User: The target is a glycosyltransferase family 2 protein from Porphyromonas somerae.

Target sequence: MVKSTNRMNTTKLLSIIIPAYNVAPYIGKCLDSCLNQDIPHEHYEIIVVDDGSKDDTALVVKQYCNEYPNISYHYQETVAHSSLGVLV

Starting nanobody, numbered sequentially: QVQLVESGGRLVQTGGSLRLSCAASGDISSSRTMGWFRQAPGKEREFVAAIRLRGGFTYYADSVAGRFTISRDNAKNTVALQMNSLKPEDTAIYYCAAGVLPFSEESYRYWGQGTQVTVSS

The two are predicted to dock like this:
């Protein structure tokens, strides 16, 4: 019986990490470039990290997520400094 | 055999409106997006607008956002470009295309012959 060492039957993962802030006009072009590869999409992932955009960035990225399972979207609000960020 | 045929290009005055239409014949089931590109004399062809065939989400170039509207007509393989508040800078040959990625011109496999839009001062 094949054991847990069969990590090699998973696809090789390349992670493309895209920091995003108010880039609604540009993010679609960026995602298209990342998707326009000769590599099957199941062999890599695209991770968009939204640093608190106020424009339509999230809306644009989510349309891509609906079409491409290898894209994920993570929203976070970047706080320059708040007491919340300094936990005991 | 896939064919894309544009129609509706003509001369129009600044501030005017024009509606372009694109009819696709044949099997475009490999496409996820239909869109419009344009090429002015002496310039590279540029993206104008696109619509996803599933869900109908739309994309626009900054230069046309708020003035142009891409939509699908009642016929499933027909897209239209409503062009309002036209400017002389909008003068170009407008091409209909079908492909996969909205902004990646190279992902568009099928192209029409183009229709001339001229916006006079």
């Amino acid at each position: 019986m094949v054991k847990s060492t069969n990590r090699m039957n998973t696809t090789k993962l390349l992670s493309i990490i895209i920091p995003a802030y108010n880039v609604a006009p540009y993010i679609g072009k960026c995602l298209d470039s990342c998707l326009n590869q000769d590599i099957p999409h199941e062999h890599y992932e695209i991770i968009v990290v939204d640093d608190g955009s106020k424009d339509d960035t999230a809306l644009v990225v989510k349309q891509y997520c609906n079409e491409y399972p290898n894209i994920s979207y993570h929203y976070q609000e970047t706080v320059a400094h708040s007491s919340l960020g300094v936990l005991v | 055999q896939v064919q894309l045929v544009e129609s509706g290009g003509r001369l129009v005055q600044t501030g005017g409106s024009l509606r372009l239409s694109c009819a696709a014949s044949g099997d475009i089931s490999s496409s996820r997006t239909m869109g419009w590109f344009r090429q002015a004399p002496g310039k590279e062809r540029e993206f104008v607008a696109a619509i996803r065939l599933r869900g109908g989400f739309t994309y626009y170039a900054d230069s046309v956002a708020g003035r142009f509207t891409i939509s699908r007509d009642n016929a499933k393989n027909t897209v239209a470009l409503q062009m309002n508040s036209l400017k002389p800078e909008d003068t170009a040959i407008y091409y209909c295309a079908a492909g996969v990625l909205p902004f990646s011109e190279e992902s568009y496999r099928y192209w029409g012959q183009g229709t001339q839009v001229t916006v006079s001062s």

Model: Every structure and binding change here comes from a computational model assessing predicted interfaces, not from measurement.

User: The first design makes F57N and P102L in the nanobody. F57 in CDR2 packs against target L59, V60 and Q63, and P102 in CDR3 against target Y64. What happens?

Model: It ranks far lower than the start, with no reliable pose. Losing proline's rigidity may unsettle CDR3, but the two substitutions can't be separated. The start remains the parent for further designs.

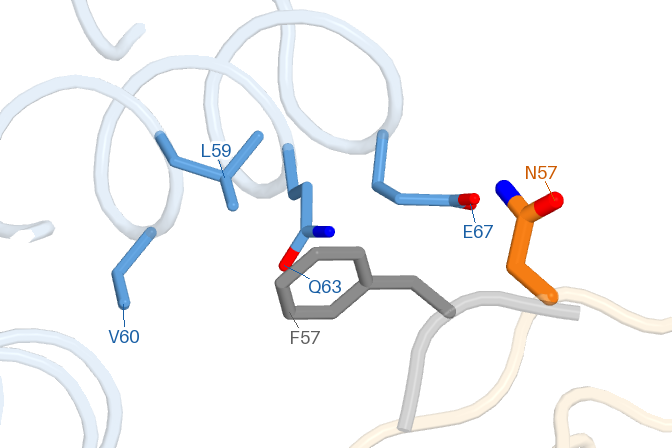
F57N near target L59, V60 and Q63, with old side chains gray, new ones orange and target residues blue. Throughout, dashed lines are the polar contacts of just the one model drawn; only those that persist from model to model count as bonds in the text.

User: What about S104P with E106N? In CDR3, the S104 backbone hydrogen-bonds to target D32, and E106 to target N36.

Model: Computed binding drops sharply, and the model can't place the nanobody confidently. Proline has no backbone NH to donate, which could break the bond to D32.

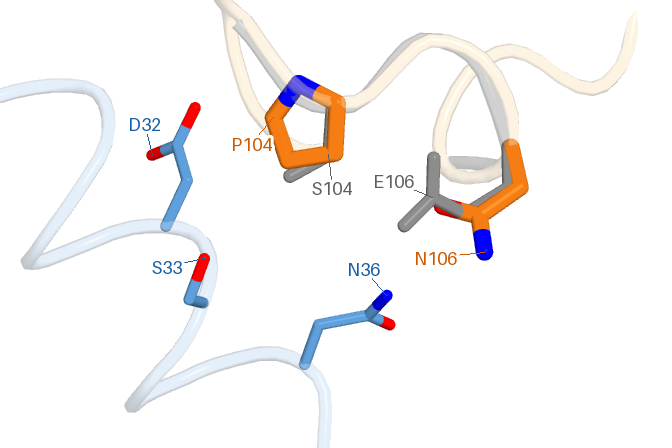
S104P and E106N overlaid on the parent's pose, near target D32 and N36.

User: And L101S with F103Y? L101 touches target D32, L35, N36 and Y68. F103 lies against target G28, K29 and D32, with a backbone hydrogen bond to D32.

Model: The pair underperforms badly in silico and yields no dependable pose. Serine probably fills too little of leucine's space, while the tyrosine's own effect is unclear.

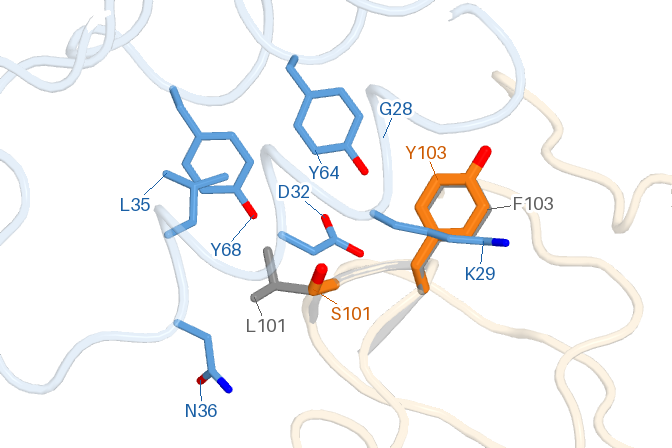
L101S and F103Y on the parent's pose, near target G28, K29, D32, L35 and Y68.

User: How do F103R and S104G fare? Both original residues bond to target D32 through their backbones, and F103 adds ring packing.

Model: They rank much lower, leaving the pose uncertain. Arginine may be repelled by target K29, and glycine may loosen the loop.

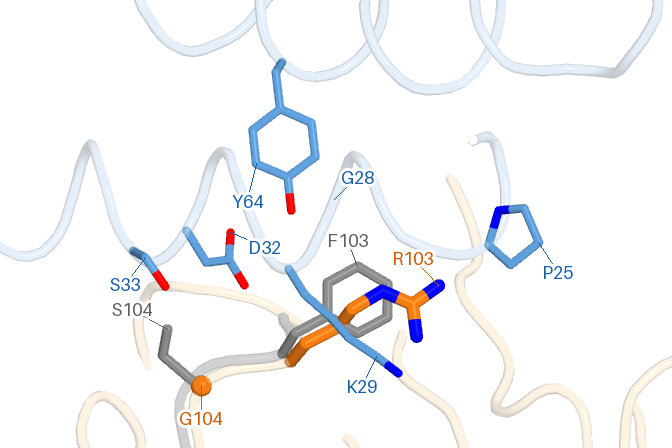
F103R and S104G on the parent's pose, near target G28, K29 and D32.

User: Suppose L101G and E106D go in together, changing the leucine beside target L35 and Y68 and the glutamate bonded to target N36?

Model: Computed binding falls steeply, with no trustworthy pose. Aspartate keeps the charge, whereas glycine removes a whole side chain, making L101G the likelier cause.

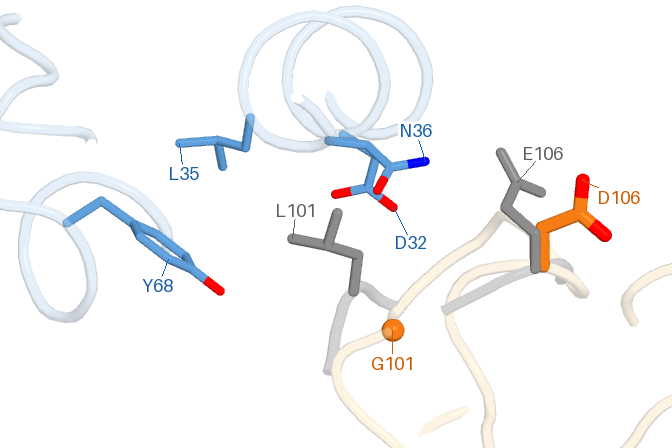
L101G and E106D on the parent's pose, near target L35, N36 and Y68.

User: What of R32Y with S104D? The nanobody's R32, in CDR1, forms a salt bridge and a hydrogen bond with target E67 and touches target Y68. S104 bonds to target D32.

Model: This ranks far below the parent, and its placement is unresolved. An aspartate at 104 would plausibly repel target D32.

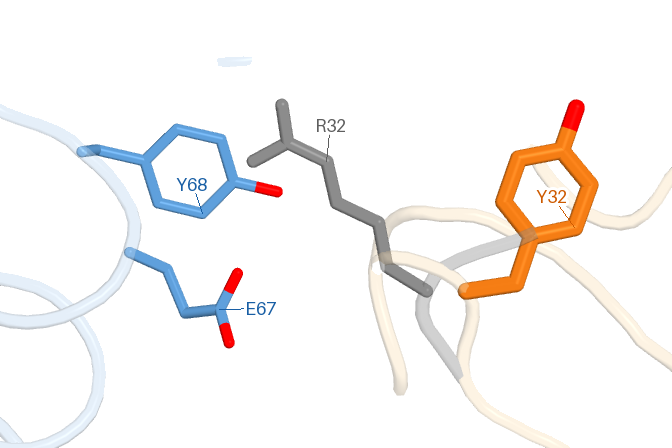
R32Y on the parent's pose, near target E67 and Y68.

User: How about R52F with F57N? In CDR2, R52 rests against target E67, and F57 against target L59, V60 and Q63.

Model: This design far outperforms the parent in silico and replaces it. F52 packs against target Y64, E67 and Y68, and N57 hydrogen-bonds to Q63. The nanobody's Y59 also gains a bond to Q63, while its G55 and V100 backbones bond to E67 and Y68. A ring nestling against two tyrosines likely helps, though neither substitution is isolated. F57N evidently can be tolerated, casting more suspicion on P102L.

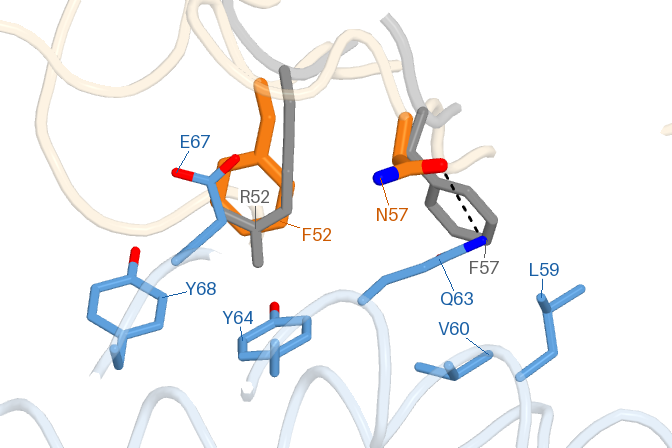
R52F and F57N near target Q63, Y64, E67 and Y68.

User: From that parent, what do G55D and Y59F do? The G55 backbone bonds to target E67, while Y59 bonds to target Q63 and touches target Y64.

Model: Computed binding goes down. D55 puts a negative charge near E67. F59 still touches Y64 but lacks the hydroxyl to bond Q63, and N57 loses its Q63 bond too. Repulsion and lost bonds could both contribute.

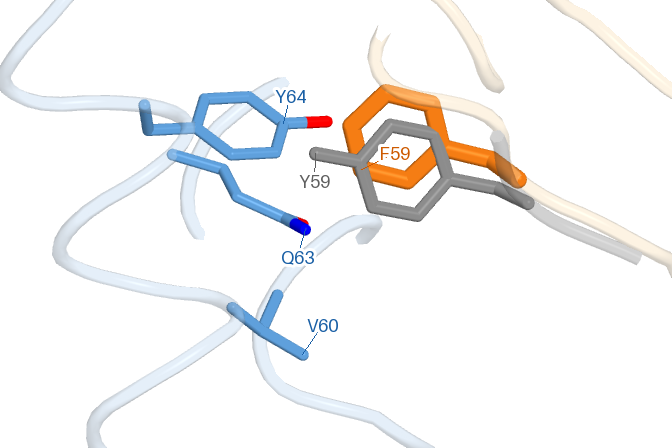
Y59F near target V60, Q63 and Y64.

User: And R32I with E106D? The nanobody's R32 now bonds to the backbone of target E67 and touches target Y68, while E106 bonds to target N36.

Model: It ranks higher and becomes the parent. I32 keeps the Y68 contact and D106 the N36 bond, though the nanobody's Y59 stops touching target Y64. The contacts don't explain the gain, but the arginine appears dispensable.

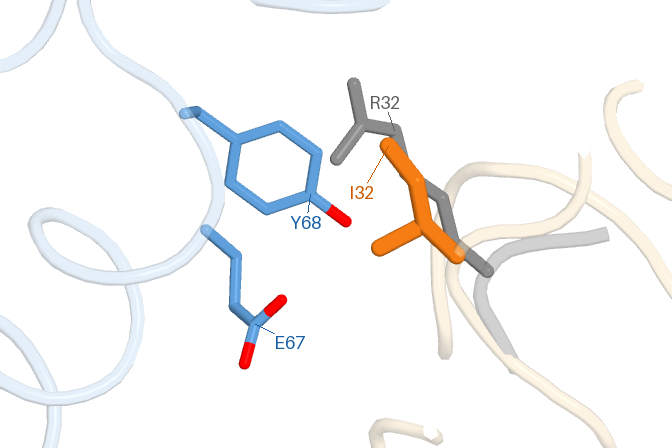
R32I near target E67 and Y68.

User: What happens with F52T and S104D? F52 sits against target Y64, E67 and Y68, and the S104 backbone bonds to target D32.

Model: It underperforms heavily in silico, without a credible pose. Threonine is probably too small to replace the ring, and S104D again risks repelling D32.

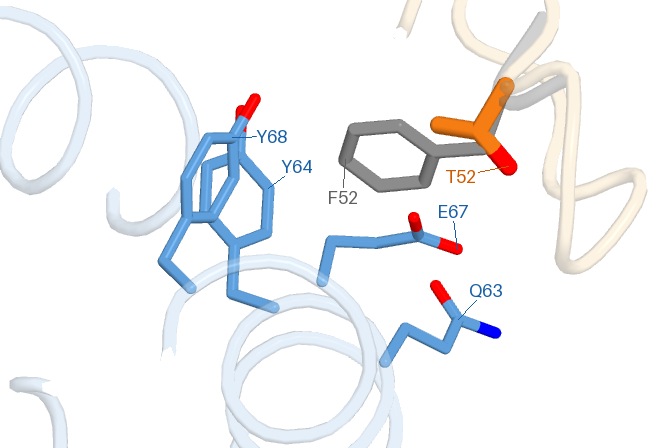
F52T on the parent's pose, near target Y64, E67 and Y68.

User: What about I32P with L101S? I32 touches target Y68, and L101 touches target D32, L35, N36 and Y68.

Model: Computed binding goes far down, and the pose shifts. P32 touches target E67 and Y68, while S101 bonds to target D32 and touches Y64. The nanobody's R54 gains contacts with E67, but F52 leaves Y68 and N57 leaves Q63. New polar contacts apparently can't replace the leucine's packing, though proline may share the blame.

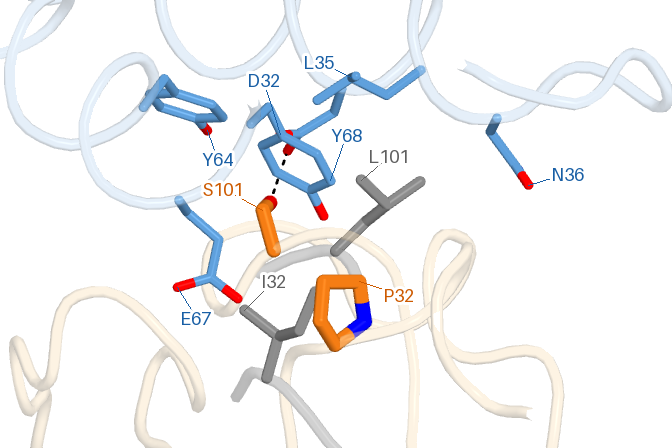
I32P and L101S near target D32, L35, Y64, E67 and Y68.

User: How does I32M with F103R do? I32 contacts target Y68, and F103 covers target G28, K29 and D32.

Model: It ranks far lower, with no convincing pose. Both designs containing F103R lose heavily, suggesting this patch prefers a ring. Methionine's part is unknown.

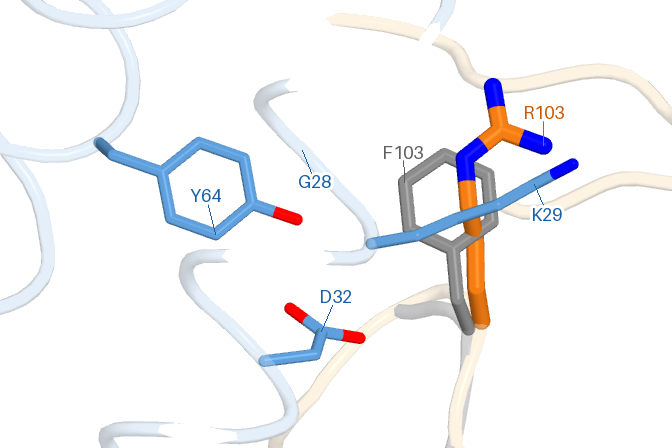
F103R on the parent's pose, near target G28, K29 and D32.

User: And V100D with F103Y? The V100 backbone in CDR3 bonds to target Y68, and F103 lies over target G28, K29 and D32.

Model: Computed binding goes up, so both substitutions carry forward. D100 and Y103 keep their predecessors' contacts. The nanobody's Y59 regains target Y64, while L101 loses target D32. These small changes leave the gain unexplained, but tyrosine's acceptance here points to L101S in their earlier pairing.

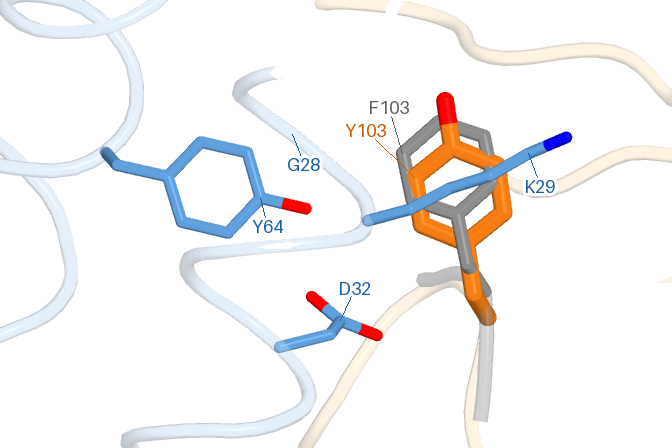
F103Y near target G28, K29 and D32.

User: What do G55A and N57W do? The G55 backbone bonds to target E67, and N57 now only rests against target Q63.

Model: The design ranks well below its parent by a wide margin, and no pose is reliable. The CDR2 turn may need glycine's flexibility, or tryptophan may crowd Q63.

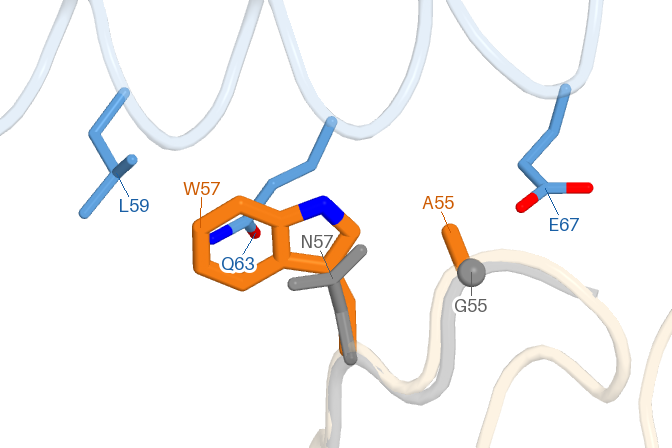
G55A and N57W on the parent's pose, near target L59, Q63 and E67.

User: What of F52Y with D100L? F52 packs against target Y64, E67 and Y68, and the D100 backbone bonds to Y68.

Model: In silico it underperforms severely, and the pose is in doubt. A hydroxyl may not fit at the snug position 52, although leucine could instead disturb CDR3.

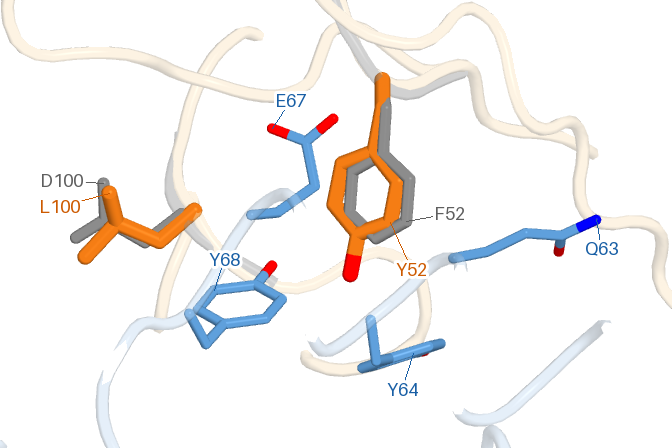
F52Y and D100L on the parent's pose, near target Y64, E67 and Y68.

User: How about G55K with Y59E? G55 bonds to target E67, and Y59 bonds to target Q63 while touching target Y64.

Model: Computed binding drops a long way. K55 only grazes E67 despite its opposite charge, and E59 touches Y64 without bonding Q63. The nanobody's S104 gains contacts with target N36, but these seem not to offset the two lost bonds.

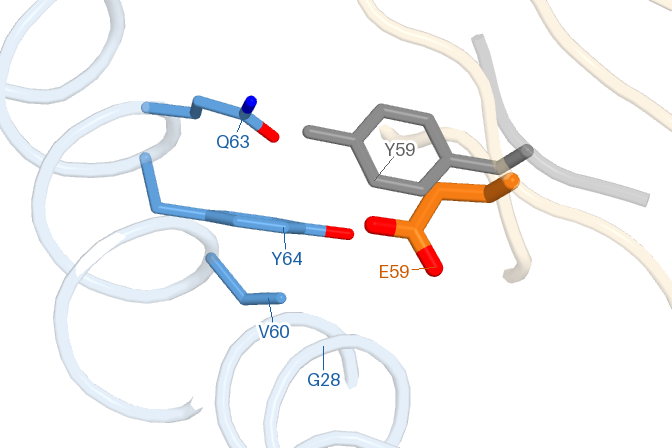
Y59E near target V60, Q63 and Y64.

User: And F52L with Y103F? F52 contacts target Y64, E67 and Y68, and Y103 contacts target G28, K29 and D32.

Model: This ranks much lower, with no settled pose. Phenylalanine at 103 serves earlier parents, so the likelier problem is leucine failing to match the flat ring at 52.

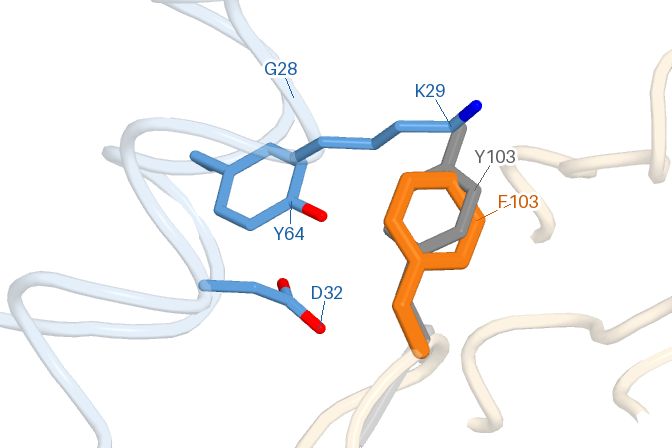
Y103F on the parent's pose, near target G28, K29 and D32.

User: What happens with N57L and P102L? N57 touches target Q63, and P102 touches target Y64.

Model: The pair greatly underperforms in silico. L57 packs against Q63 and Y64, L102 trades Y64 for a backbone bond to target D32, and F52 reaches Q63. However, the nanobody's G55 and Y59 lose their bonds to E67 and Q63. Proline may be needed to hold CDR3 in shape, though neither design tests P102L alone.

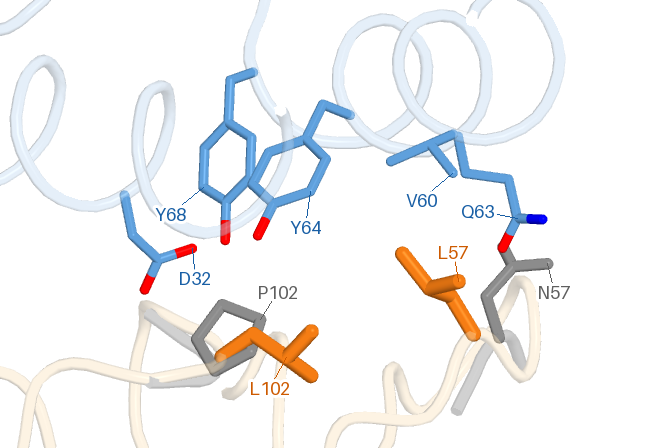
N57L and P102L near target D32, Q63 and Y64.

User: Which design is best overall, and what does this target want?

Model: The best combines R32I, R52F, F57N, V100D, F103Y and E106D. It ranks far higher than the start and has a confidently predicted interface.

Its sequence: QVQLVESGGRLVQTGGSLRLSCAASGDISSSITMGWFRQAPGKEREFVAAIFLRGGNTYYADSVAGRFTISRDNAKNTVALQMNSLKPEDTAIYYCAAGDLPYSEDSYRYWGQGTQVTVSS

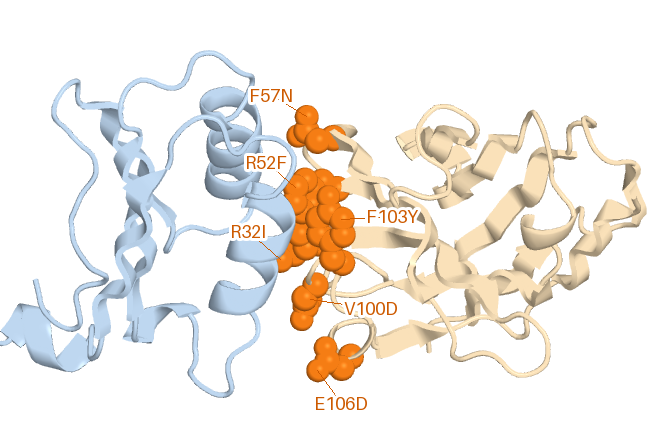
The final complex, with the target pale blue, the nanobody pale orange and substituted side chains as orange spheres.

The predictions favor a binder that covers two helical stretches and their adjoining loops, though paired substitutions make each preference an inference.

Around target Q63 to Y68, they favor phenylalanine at nanobody position 52 against Y64 and Y68, isoleucine at 32 against Y68, and asparagine at 57 and tyrosine at 59 beside Q63. Nanobody R54, never varied, salt-bridges to E67, while the backbones of G55 and D100 bond to E67 and Y68.

Around target G28 to N36, they favor nanobody L101 against L35 and N36, an aromatic ring at 103 over G28 and K29, serine at 104 bonding to D32, and an acidic side chain at 106 bonding to N36. Proline at 102 supports this loop's contact with target Y64.

They disfavor shrinking L101, replacing F52, G55 or P102, losing the Y59 hydroxyl, placing arginine at 103, and bringing acidic side chains close to target D32 or E67.